# Antibody swaps against a HicA family toxin

The binder, an antibody Fv, covered the end of a helix and the neighbouring strands and loops on a type II toxin-antitoxin HicA family toxin from a Deltaproteobacteria bacterium. All structures and binding changes were predicted computationally, and none was confirmed by measurement.

Target: MNYTGKHLTKAALKLGYMIKEGGKHILVFDPTTGRLISIFPRGKIKKKGTLAAILKQLGVTEAELKNLI

Starting binder: VH: QVQLKESGPGLVQPSQTLSLTCTVSGFSLTDDHVNWVRQATGRGLEWMGGVLASGRTYYNSALKSRLTITRDTSKSQVFLKMHSLQSEDTATYYCARESVGDEDTYYAMDAWGQGTTVTVSS VL: DIQMTQSPASLSASLGETVTIECRASEDIYKFLAWYQQKPGKSPQLLIYNADTLYTGVPSRFSGSGSGTQYSLKINSLQSEDVASYFCQHSFPKQQTFGGGTKLELK

Numbering runs sequentially along each chain, without an antibody scheme. Initially, the heavy chain gripped target L13, K14 and L15 on the helix, both chains met M18 on a strand, and the light chain reached P31. Each mutant was compared with the parent, the best design up to that point.

## Heavy-chain S54N and D104T

Predicted binding decreased with S54N and D104T. In CDR-H2, S54 had hydrogen-bonded to the backbone of target K14 and packed against K14 and L15, whereas asparagine only grazed L15. T104 in CDR-H3 merely brushed target L13. The loosened hold on K14 probably mattered.

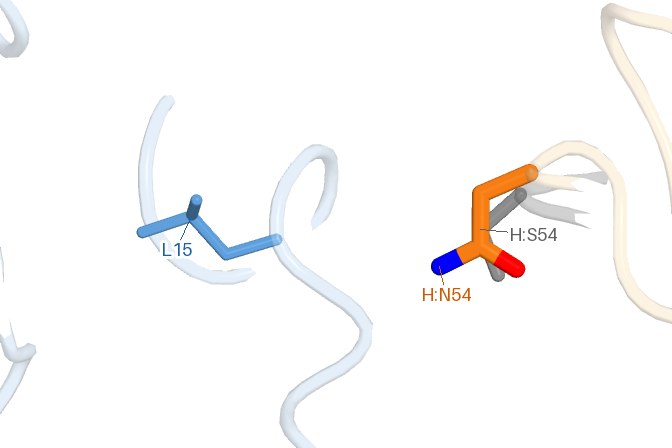
Heavy-chain S54N near target L15, with the old binder overlaid on the new pose (old side chain gray, new orange, target blue). In every panel, a dashed line is a polar contact in that particular model; the description keeps to bonds found in a majority of the models.

## Heavy-chain S54N and light-chain F32Q

With S54N and F32Q in place, the binder was predicted to bind far worse. No reliable pose emerged, leaving the cause uncertain. Besides altering the K14 contact, the pair put a polar amide where F32 in CDR-L1 had rested on hydrophobic target M18.

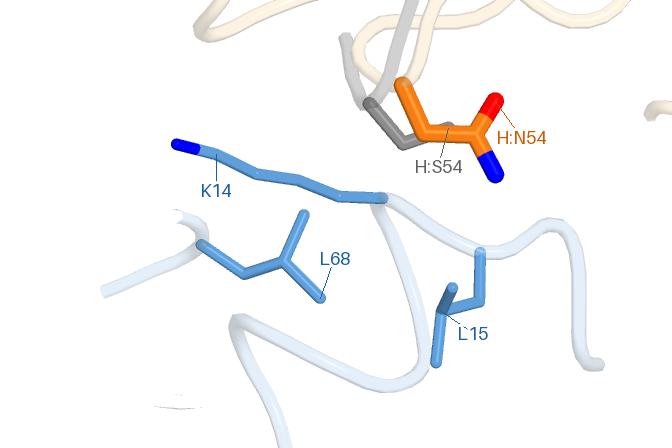
Heavy-chain S54N with target K14, L15 and L68.

## Heavy-chain L52F and S54D

Engineered into the parent, L52F and S54D loosened predicted binding. F52 reached target P31, but D54 lost serine's bonds to K14 and scarcely met L15. A carboxylate cannot donate a hydrogen bond to a backbone carbonyl, and may have been a poor neighbour for leucine.

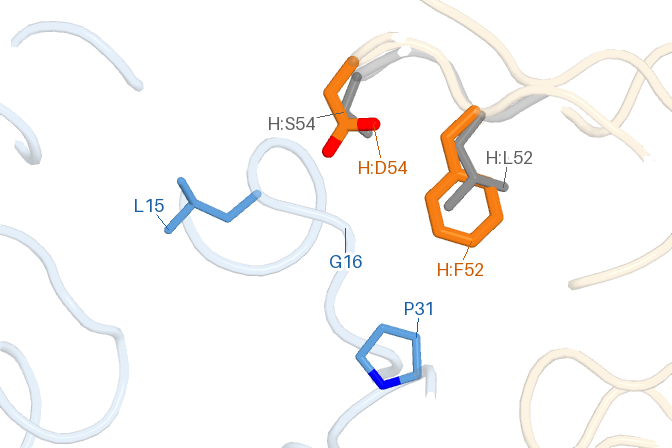
Heavy-chain S54D and L52F with target L15, G16 and P31, the old binder overlaid on the new pose.

## Heavy-chain S54R and light-chain P93V

The computed change for S54R and P93V was negligible, and the parent stayed. R54 gave up serine's hydrogen bonds but lay against target K14, L15 and L68, its long aliphatic stem perhaps compensating. In CDR-L3, V93 traded proline's contacts with target G16 and M18 for P31 and T32.

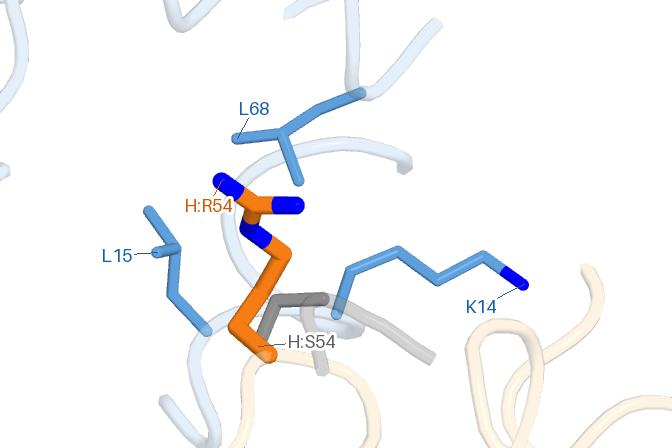
Heavy-chain S54R with target K14, L15 and L68.

## Heavy-chain Y107L and light-chain F92L

Carrying Y107L and F92L, the mutant was expected to bind worse. Y107 in CDR-H3 had covered target L13 and M18 and hydrogen-bonded to the I19 backbone; leucine made no lasting contact. L92 kept phenylalanine's contacts with target M18 and P31, making the missing tyrosine the likelier cause.

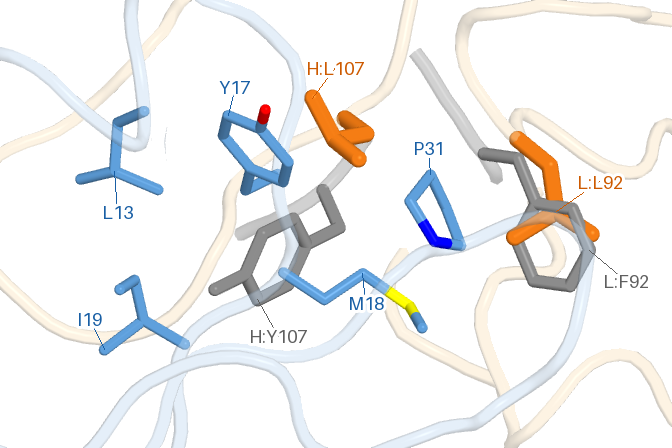
Light-chain F92L and heavy-chain Y107L with target L13, Y17, M18, I19 and P31.

## Heavy-chain R56F and light-chain P93N

Introducing R56F and P93N greatly weakened predicted binding. R56 had leaned on target L15, and P93 on G16 and M18. Losing proline may have relaxed CDR-L3, but without a trustworthy pose neither swap could be blamed.

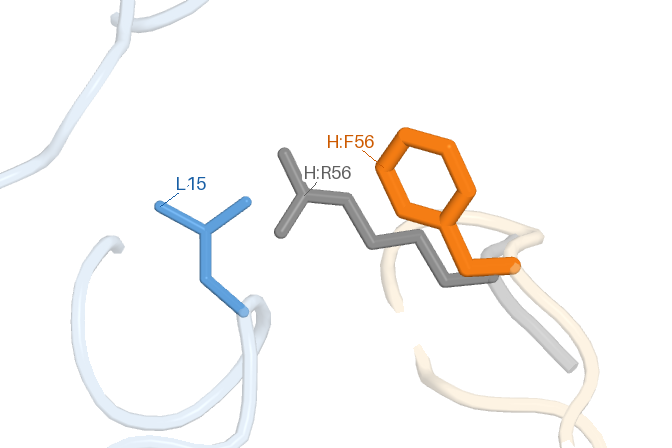
Heavy-chain R56F near target L15, overlaid on the parent's pose.

## Heavy-chain D104T and T105S

Predicted binding increased with D104T and T105S, and this mutant became the parent. D104 had made no stable contact, while T105 had packed against target L13; both replacements only skimmed L13. The contacts did not explain the gain. D104T had also appeared in a weaker mutant, so its partner swap evidently mattered.

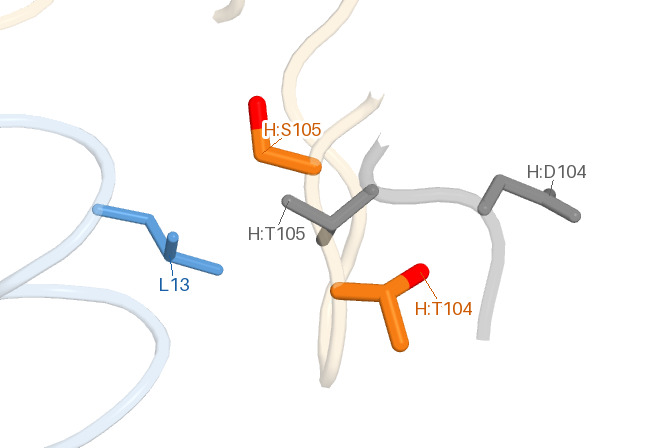
Heavy-chain T105S and D104T beside target L13.

## Heavy-chain T104N and Y107R

With T104N and Y107R in place, the binder was predicted to bind worse. N104 brushed target E21 instead of L13. R107 hovered near target G16, Y17 and M18 without tyrosine's packing or its bond to I19, suggesting that a flexible, charged chain substituted poorly for the ring.

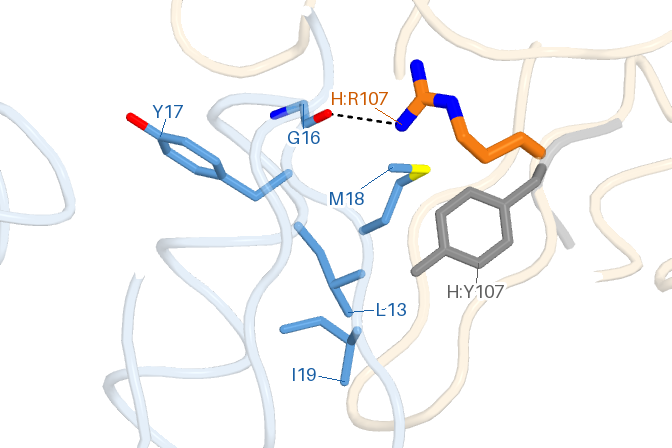
Heavy-chain Y107R with target L13, G16, Y17, M18 and I19.

## Heavy-chain A53E and Y107I

Built into the parent, A53E and Y107I sharply loosened predicted binding. The pose was too uncertain to read. Isoleucine lacked tyrosine's ring and hydroxyl, and glutamate might have crowded the spot where A53 met target K14.

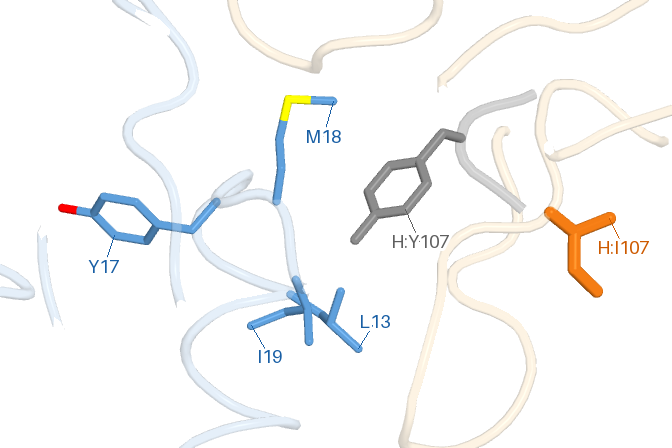
Heavy-chain Y107I with target L13, Y17, M18 and I19, overlaid on the parent's pose.

## Light-chain F32M and F92R

The computed effect of F32M and F92R was a decrease in binding. M32 kept target M18 and exchanged K20 for P31. R92 left M18 and hydrogen-bonded to the backbone of target P31 and T32. These bonds may not have offset the loss of heavy-chain Y107's packing on L13 and light-chain P93's on M18.

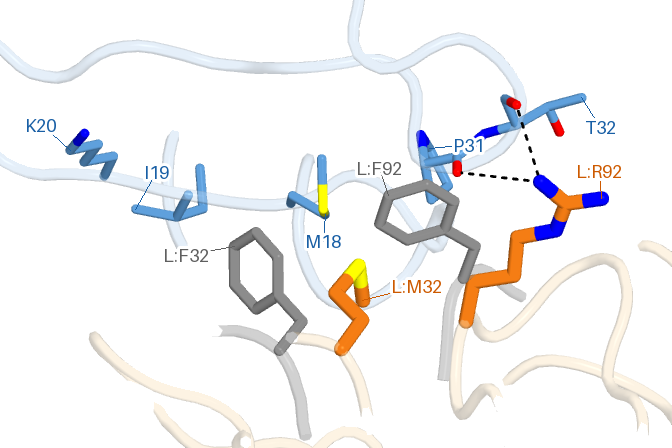
Light-chain F92R and F32M with target M18, I19, K20, P31 and T32.

## Heavy-chain S54A and light-chain F32L

Given S54A and F32L, the binder was expected to bind better, and both swaps were carried forward. A54 kept the backbone-to-backbone hydrogen bond with target K14 and nestled against K14 and L15, so serine's hydroxyl appeared dispensable. L32 retained a hydrophobic contact with target M18 while releasing K20. Neither swap was tested alone.

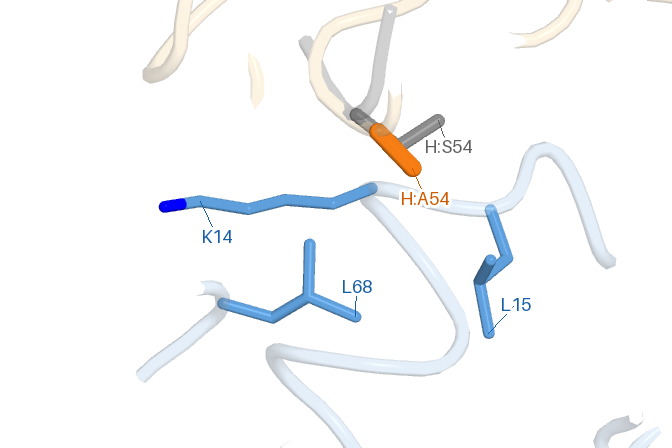
Heavy-chain S54A with target K14, L15 and L68.

## Heavy-chain A54N and light-chain F92T

Added to this parent, A54N and F92T greatly weakened predicted binding. N54 lost the backbone bond to target K14 and made only glancing contacts, again suggesting that asparagine fitted poorly. F92 had by then spanned target G16, Y17, P31 and T32; the smaller threonine kept only P31.

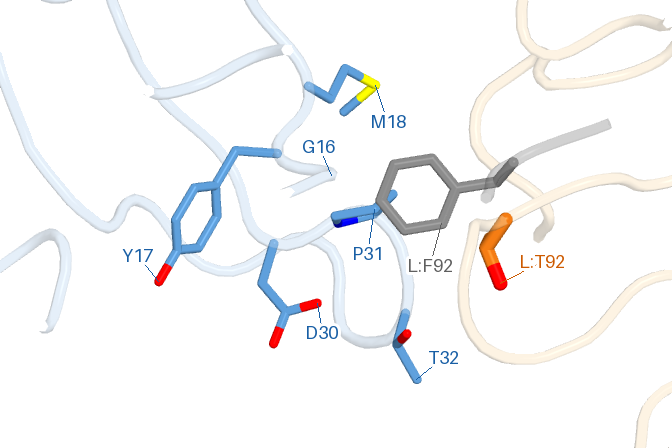
Light-chain F92T with target G16, Y17, M18, D30, P31 and T32.

## Heavy-chain T30W and H33W

Predicted binding fell steeply with T30W and H33W. In CDR-H1, the T30 backbone had hydrogen-bonded to target K14, while H33 had packed on K14 and bonded to the L13 backbone. The tryptophans may have been too bulky, though no dependable pose was available to show it.

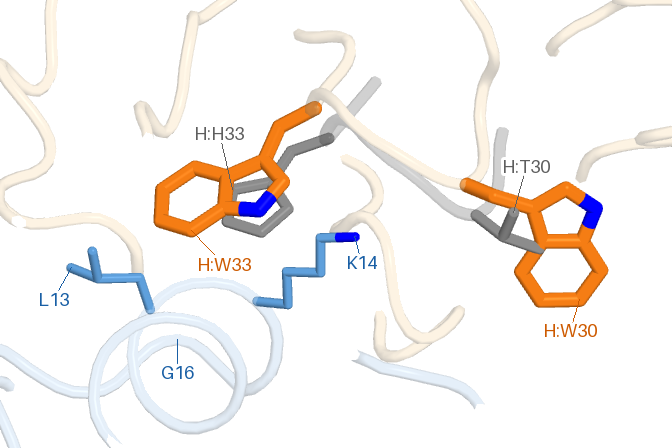
Heavy-chain H33W and T30W with target L13, K14 and G16.

## Heavy-chain Y106I and light-chain F92D

With Y106I and F92D in place, the binder was predicted to bind better, and it became the parent. Neither residue at 106 contacted the target steadily. D92 let go of target G16 and Y17, stayed against P31 and T32, and hydrogen-bonded to both the backbone and side chain of T32. A carboxylate plausibly suited that threonine, although I106 could have helped indirectly.

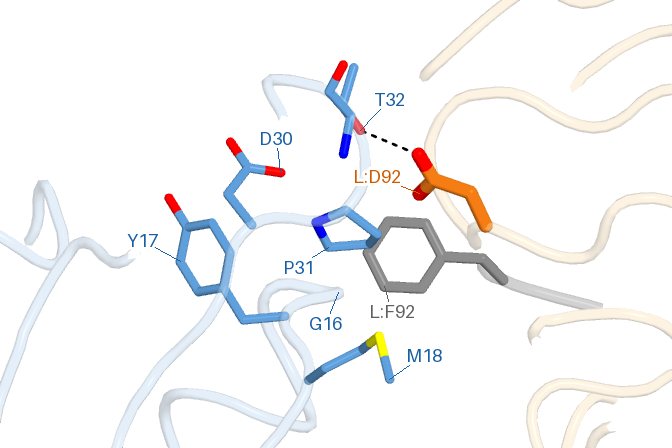
Light-chain F92D with target G16, Y17, M18, D30, P31 and T32.

## Heavy-chain R56W and light-chain K94W

Engineered into the parent, R56W and K94W roughly preserved predicted binding and were not kept. W56 still met target L15 but lost arginine's bond to the G59 backbone. W94 replaced a salt bridge to target D30 with packing across G16, Y17, D30 and P31 and a bond to the L15 backbone. Gains and losses apparently balanced.

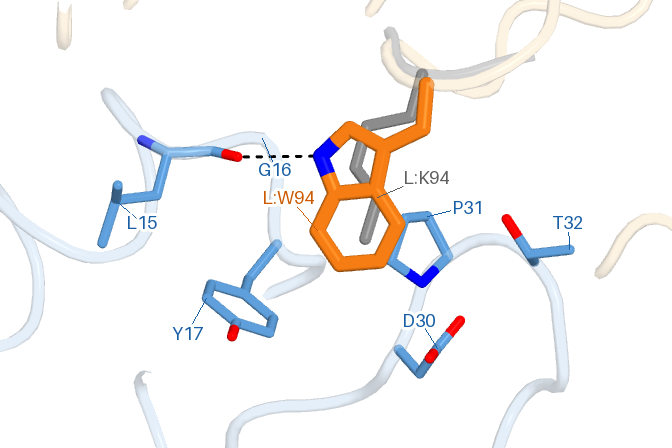
Light-chain K94W with target L15, G16, Y17, D30, P31 and T32.

## The resulting design

The best design carried heavy-chain S54A, D104T, T105S and Y106I with light-chain F32L and F92D. It was predicted to bind far better than the start, with a confidently modelled interface.

Final binder: VH: QVQLKESGPGLVQPSQTLSLTCTVSGFSLTDDHVNWVRQATGRGLEWMGGVLAAGRTYYNSALKSRLTITRDTSKSQVFLKMHSLQSEDTATYYCARESVGDETSIYAMDAWGQGTTVTVSS VL: DIQMTQSPASLSASLGETVTIECRASEDIYKLLAWYQQKPGKSPQLLIYNADTLYTGVPSRFSGSGSGTQYSLKINSLQSEDVASYFCQHSDPKQQTFGGGTKLELK

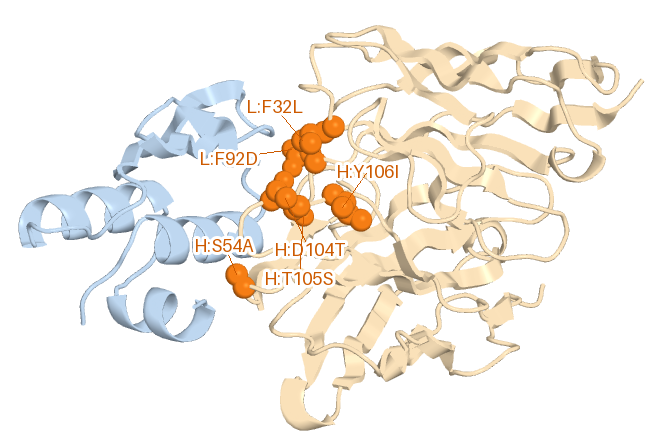
The final complex, with the target pale blue, the binder pale orange and the changed side chains as orange spheres.

## What this target wanted

The predictions favored a close fit around target K14 and L15, supplied by heavy-chain T30, H33, A53, A54 and R56, with a salt bridge from D31. Position 54 seemed to need packing against both target residues: alanine was retained and arginine appeared tolerable, while every mutant with asparagine or aspartate fared worse. Heavy-chain D102 and E103 paired with target K10 and K6, though neither was varied.

Around target M18, the predictions favored heavy-chain Y107, which packed while hydrogen-bonding to the backbone, and hydrophobic light-chain L32. At target D30 to T32, they favored light-chain D92 as a hydrogen-bond acceptor, with either a salt bridge or broad aromatic packing from position 94.

The changes to avoid were replacing heavy-chain Y107, placing asparagine or aspartate at heavy-chain 54, and putting tryptophans at heavy-chain 30 and 33 together. Because all swaps came in pairs, each single-position preference remained an inference.